Ribonuclease VapC, from Bacteria, was the target.

Target: MKYLLDTNVLVDYLRKNVRINEDVLESGAGISILTQGELYYGAFKSKAPEVNLVLIDDMISEYGFPVIDIDDKAVLEYARVKANLEEKGKRLEDLDLLIAASALSIKLTLVTRNVKHFERIKGLKLLRV

Starting design, a 72-residue minibinder: SGVVRDRFAKILRAFPKDVQPEASRFADSLEAEFDAAGPSEGEAEDMLFVYLGRFLDHAFSVLDRKRAEAAQ

Every structure and every effect on binding described here was computed rather than measured: the outcomes rest on a modelled estimate of the interface, not on an experiment.

The first mutant carried Y51F and L52H, both in helix 3 of the binder, and was predicted to bind more tightly than the starting design. Residue 51 had no lasting contact with the target before or after. L52 had only grazed the target's L55, while H52 lightly touched both N17 and L55. Elsewhere, the binder's A14 gained contact with V54, and the backbone of F49 gained an H-bond to N17. A polar histidine probably suits the neighborhood of polar N17 better than leucine does, though the two mutations were not separated. This mutant became the working design, the reference for what followed.

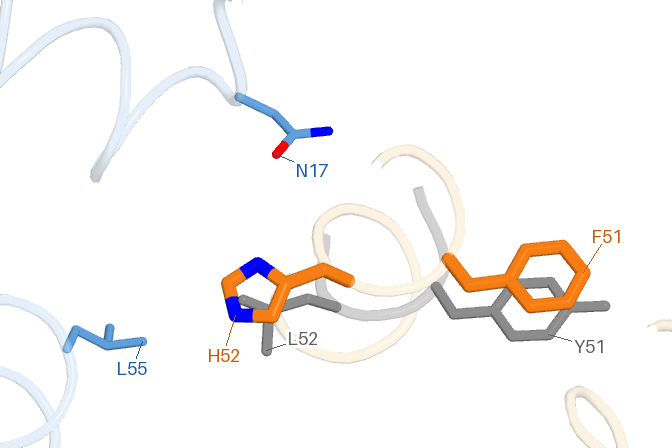
Close-up of Y51F and L52H, with the old side chains in gray, the new ones in orange and the target's N17 and L55 in blue. Only one of the repeated predictions is pictured each time, with dashes for its possible hydrogen bonds; the discussion ignores those that don't recur across predictions.

The next mutant combined K10E and A14G in helix 1 with D46A in helix 3, and its predicted affinity decreased sharply. In the working design, K10 lay against the target's V54 and formed a salt bridge with D58, A14 sat against V51 and V54, and D46 paired with R19. The mutant's complex was not modelled reliably, so its new contacts cannot be read. One likely factor is charge: K10E puts a negative side chain where a positive one had faced D58. The share of each mutation is unknown, and the working design was kept.

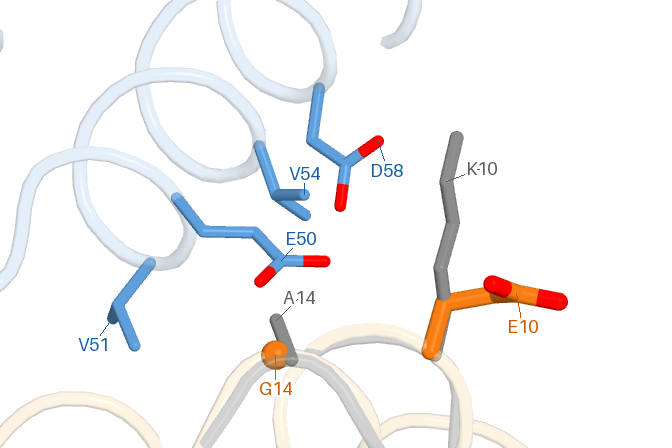
Close-up of K10E and A14G, laid onto the earlier design's pose, with the target's E50, V51, V54 and D58.

M47Y and V50E, both in helix 3, came next, and predicted affinity stayed about the same. Residue 47 had no steady contact with the target as methionine or as tyrosine. V50 had brushed N17 and R19, and E50 brushed only N17. With so little contact at either position, a small effect is unsurprising. The working design did not change.

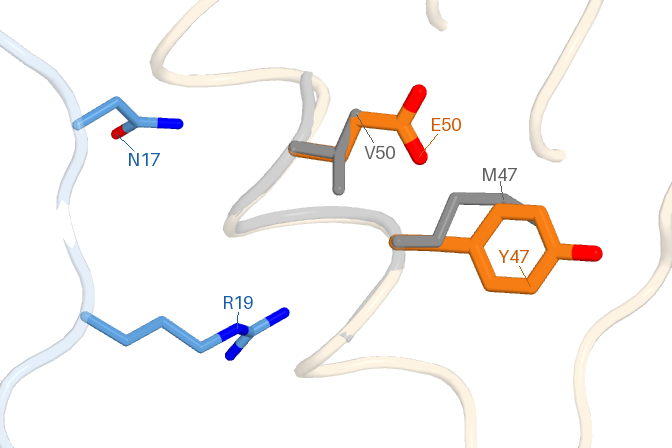
Close-up of M47Y and V50E, with the target's N17 and R19.

The mutant with L63M and D64Y, near the end of helix 3, was predicted to bind more weakly. M63 made fuller contact with the target's A48 than L63 had, but D64 lost its salt bridge with K47, and Y64 only skimmed that lysine. The rest of the interface moved too: R7 gained a salt bridge with E62, while K10 lost its own with D58 and I11 left V51 and V54 for D58. Since tyrosine carries no negative charge to pair with K47, D64Y may account for part of the loss. The working design stayed in place.

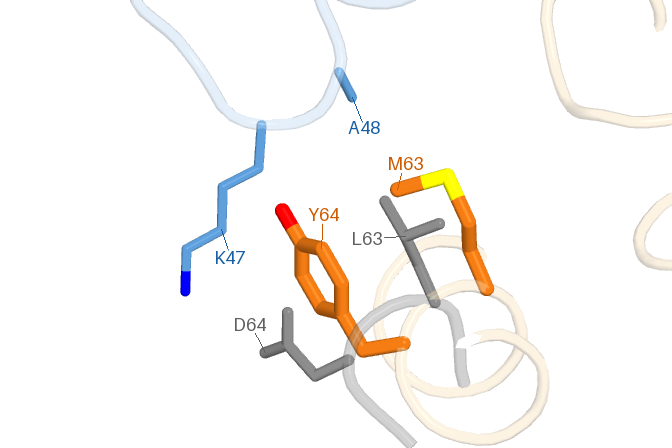
Close-up of L63M and D64Y, with the target's K47 and A48.

For A14E in helix 1 together with F49Y in helix 3, predicted affinity decreased by a large margin. A14 had rested against the target's V51 and V54. F49 had covered Y13, N17 and R19, with its backbone H-bonded to N17. No dependable model of the mutant was obtained, so the fate of these contacts is unknown. A charged glutamate is probably a poor match for two valines, but F49Y may have contributed as well. Neither mutation was kept.

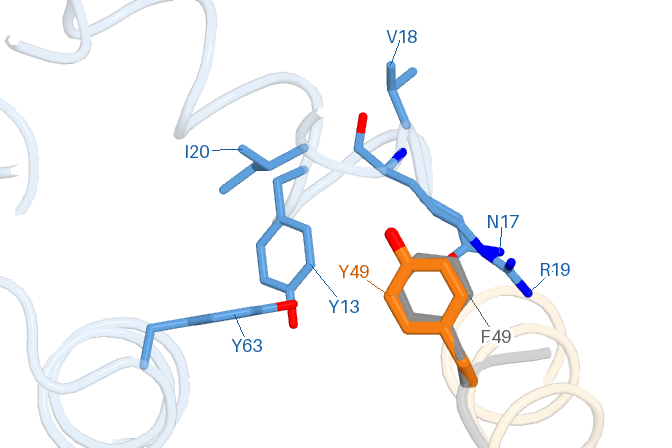
Close-up of F49Y, with nearby target residues including Y13, N17, R19 and Y63.

I11F, in helix 1, and F15W, in the loop after it, gave a mutant predicted to bind more weakly. F11 still lay against the target's V54 and L55 and reached D58, but lost V51. W15 kept the contact with V51 that F15 had made. Around them, K10 came away from V54 and F60 from V51, while L63 gained K47. The larger side chains may have disturbed their neighbors, although the contacts do not show which one mattered more. The working design was retained.

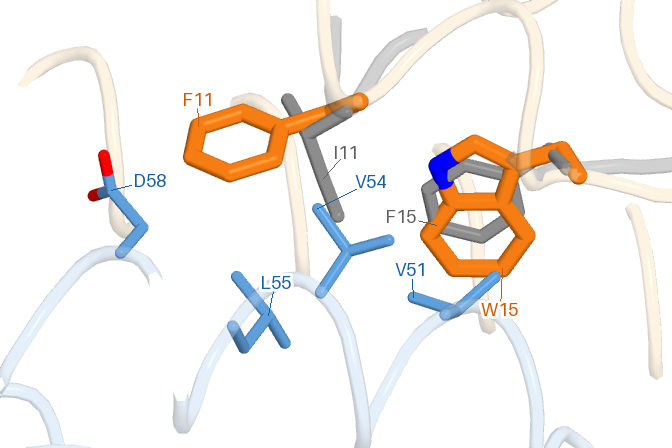
Close-up of I11F and F15W, with the target's V51, V54, L55 and D58.

A27L, in helix 2, and E41P, at the start of helix 3, were tested together, and the mutant was predicted to bind more tightly. Neither position touched the target before or after. The contacts that changed were in helix 1: R7 packed against E62 and formed a salt bridge with it, and I11 moved from V51 and V54 to D58, keeping L55. K10 lost its salt bridge with D58. The contacts do not explain how two mutations away from the target brought this about, or which one was responsible. Both were carried into the working design.

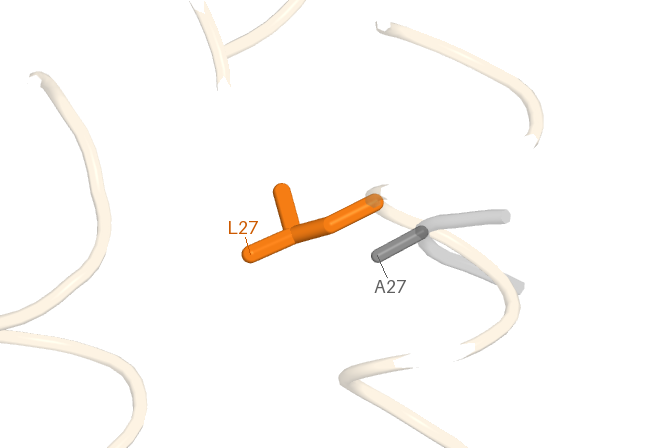
Close-up of A27L, with no target residue near enough to be drawn.

The next mutant held I11T, F15Y and V50G, and its predicted affinity decreased greatly. I11 had been packed against the target's L55 and D58, and F15 against V51, while V50 had touched N17 and R19 only lightly. The model of the mutant was too uncertain to show what replaced these contacts. Threonine is smaller and more polar than isoleucine, so it probably covers L55 less well. The three effects cannot be separated, and the working design stood.

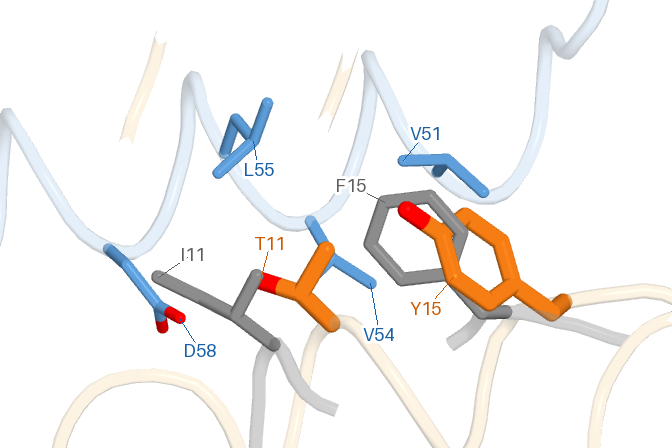
Close-up of I11T and F15Y, with the target's V51, V54, L55 and D58.

A14R in helix 1 and R67Q near the end of helix 3 produced a mutant predicted to bind far more weakly. R14 still lay against the target's V51 and V54, as A14 had. Q67, however, merely grazed K47, where R67 had made an H-bond to that residue's backbone. R7 also lost its contact and salt bridge with E62, and I11 shifted from D58 back to V51 and V54. The lost polar contacts may explain part of the drop, but the share of each mutation is unclear. The working design was unchanged.

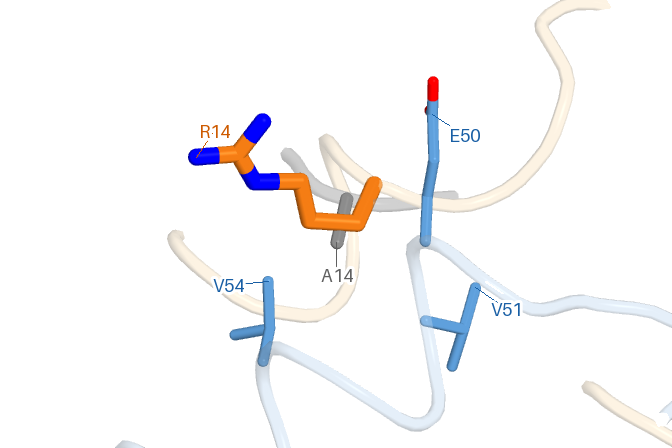
Close-up of A14R, with the target's E50, V51 and V54.

D18N and E31Q in helix 2 were combined with H52R in helix 3, and the mutant was predicted to bind more tightly. Positions 18 and 31 had no steady contact with the target in either form. At position 52, histidine had by then an H-bond to N17. Arginine made H-bonds to both Y13 and N17, added one to the backbone of Y13, and packed against Y13 as well. The longer, charged side chain thus offered more to this polar patch, which probably helped, though the helix 2 mutations were not tested apart from it. All three entered the working design.

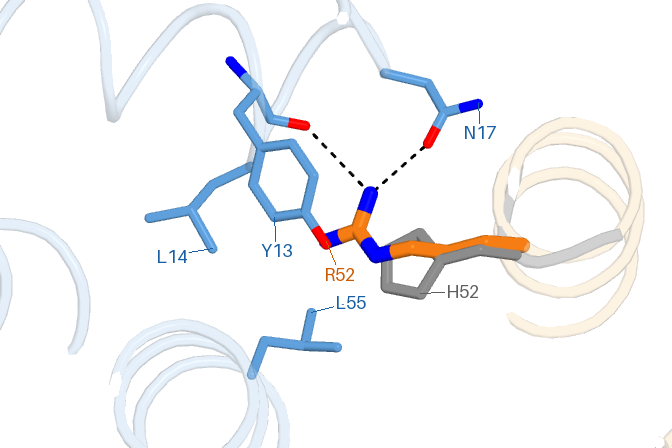
Close-up of H52R, with the target's Y13, L14, N17 and L55.

With F49A and F60I, both in helix 3, predicted affinity decreased strongly. F49 had lain against the target's Y13, N17, V18 and R19, with its backbone H-bonded to N17, and F60 had covered V51 and L55. The mutant's pose could not be trusted, so no replacement contacts can be described. Alanine is much smaller than phenylalanine and probably leaves much of the surface around Y13 uncovered, but F60I may also have cost binding. The working design was kept.

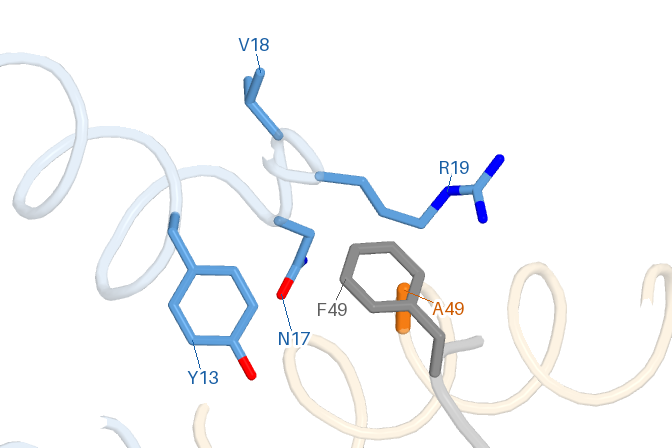
Close-up of F49A, with the target's Y13, N17, V18 and R19.

F49S was next paired with L56F, also in helix 3, and the mutant was predicted to bind much more weakly. F49 had the same broad contacts as before, and L56 had packed against the target's L55. Again the modelled complex was too doubtful to read. Serine is small and polar, so it probably cannot replace the aromatic surface of F49. How much L56F added is not known, and neither mutation was adopted.

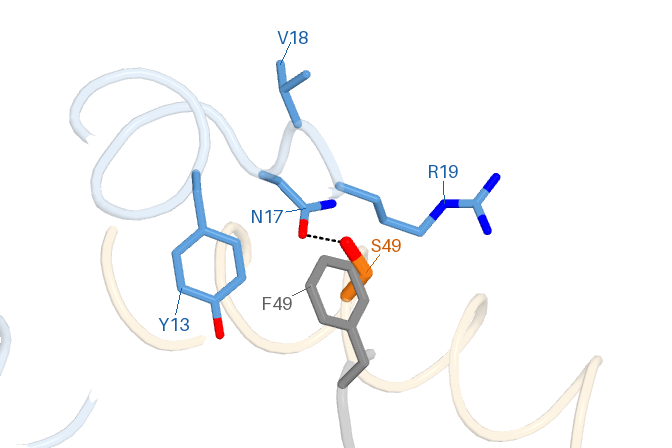
Close-up of F49S, with the target's Y13, N17, V18 and R19.

The mutant with G2N, R13N and R52L showed a large decrease in predicted affinity. Residues 2 and 13 had no steady contact with the target in either form. R52 lost its packing on Y13 and its H-bonds to Y13 and N17, and L52 only grazed L55. In addition, R7 lost a salt bridge with D58, the backbone of F49 lost its H-bond to N17, and F60 moved from L55 to A48. Leucine cannot make the side-chain H-bonds that arginine made, which is the likeliest reason, though not an isolated one. R52 stayed in the working design.

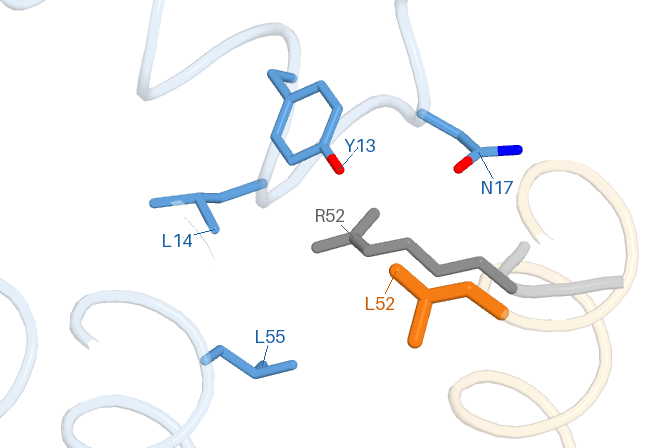
Close-up of R52L, with the target's Y13, L14, N17 and L55.

K10V in helix 1 and F49E in helix 3 gave a mutant predicted to bind far more weakly. V10 touched the target's V54 as lightly as K10 had. E49 formed a salt bridge with R19 and an H-bond to Y63, but the packing of F49 on Y13, N17 and V18 was gone. R52 was drawn into a salt bridge with D58 and lost its H-bonds to N17 and to the backbone of Y13. The new charge pair apparently did not make up for the lost aromatic packing. The working design remained as it was.

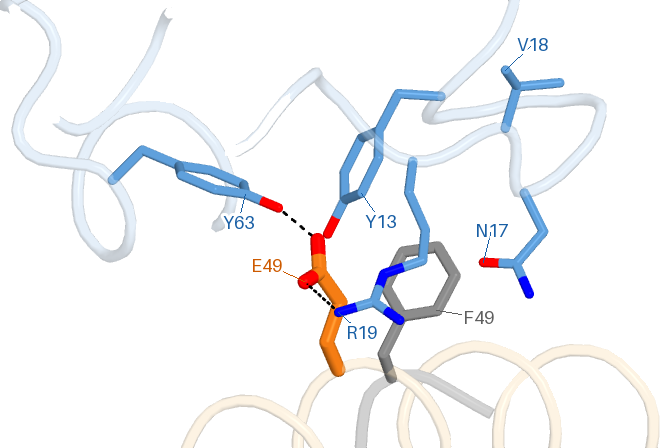
Close-up of F49E, with the target's Y13, N17, V18, R19 and Y63.

I11K in helix 1 and D46W in helix 3 were tried together, and predicted affinity decreased by a wide margin. K11 still packed against the target's L55 and gained salt bridges with D58 and E62, while R7 lost its salt bridge with D58. W46 lay against R19 but could not keep the salt bridge that D46 had made there. D46 had also sat near the like-charged E22, so its position was not purely favorable. Losing the negative charge opposite R19 may have hurt, but the two mutations cannot be told apart. Neither was kept.

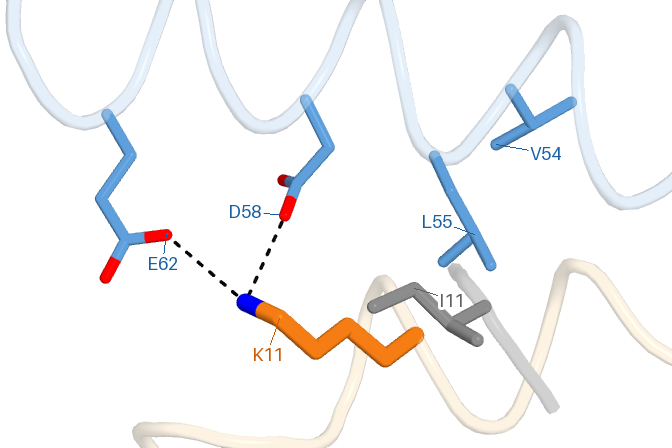
Close-up of I11K, with the target's V54, L55, D58 and E62.

F15V, F49N and R67M formed another mutant, which was predicted to bind much more weakly. F15 had packed against the target's V51, F49 had covered Y13, N17, V18 and R19, and R67 had made its H-bond to the backbone of K47. The mutant had no reliable modelled pose. Asparagine lacks the aromatic ring of F49, a plausible part of the loss, but all three mutations touched working contacts and none can be singled out. The working design was left unchanged.

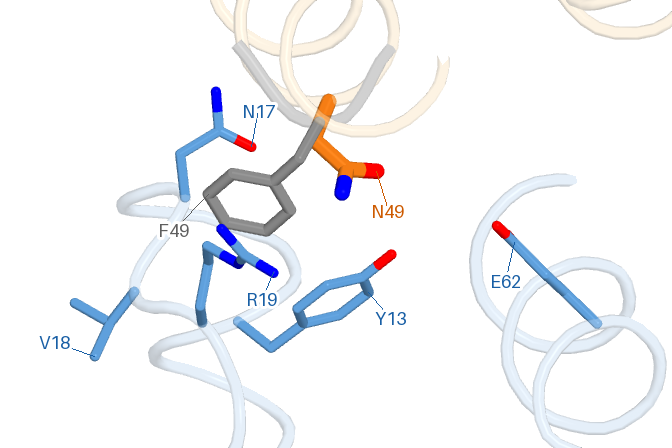
Close-up of F49N, with target residues including Y13, N17, V18 and R19.

The best design overall was therefore the one that gained D18N, E31Q and H52R on top of Y51F, A27L and E41P. It was predicted to bind far more tightly than the starting design.

Final design: SGVVRDRFAKILRAFPKNVQPEASRFLDSLQAEFDAAGPSPGEAEDMLFVFRGRFLDHAFSVLDRKRAEAAQ

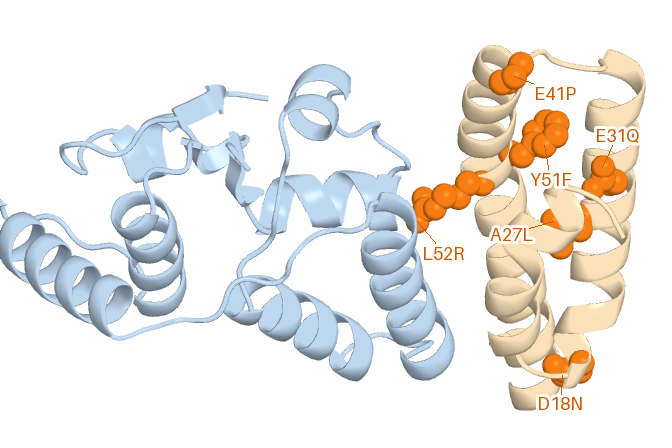
The whole final complex, with the target in pale blue, the binder in pale orange and the side chains that differ from the start as orange spheres.

For this target, the predictions favor a phenylalanine at binder position 49, lying over Y13, N17, V18 and R19. Tyrosine, alanine, serine, glutamate and asparagine there all came with large predicted losses, though always alongside another mutation. Beside it, position 52 favors a side chain that can form H-bonds with Y13 and N17: histidine and then arginine accompanied gains, and a return to leucine accompanied a large loss.

Around V51, V54 and L55, the predictions favor a fitted, mostly nonpolar surface: alanine at 14, isoleucine at 11, phenylalanine at 15 and 60, and leucine at 56. Every replacement tried at these positions belonged to a weaker mutant, including larger aromatics at 11 and 15 and charged residues at 11 and 14. At the edges, charge should complement the target: an acid at 46 for R19, an acid at 64 for K47, and an arginine at 67 for the backbone of K47. R7 can pair with D58 and E62, although it was never mutated. What to avoid, then, is trimming or charging position 49, crowding the helix 1 contacts, and giving up these polar pairs. Positions away from the target still deserve attention, since A27L and E41P together came with a predicted gain that the contacts do not explain.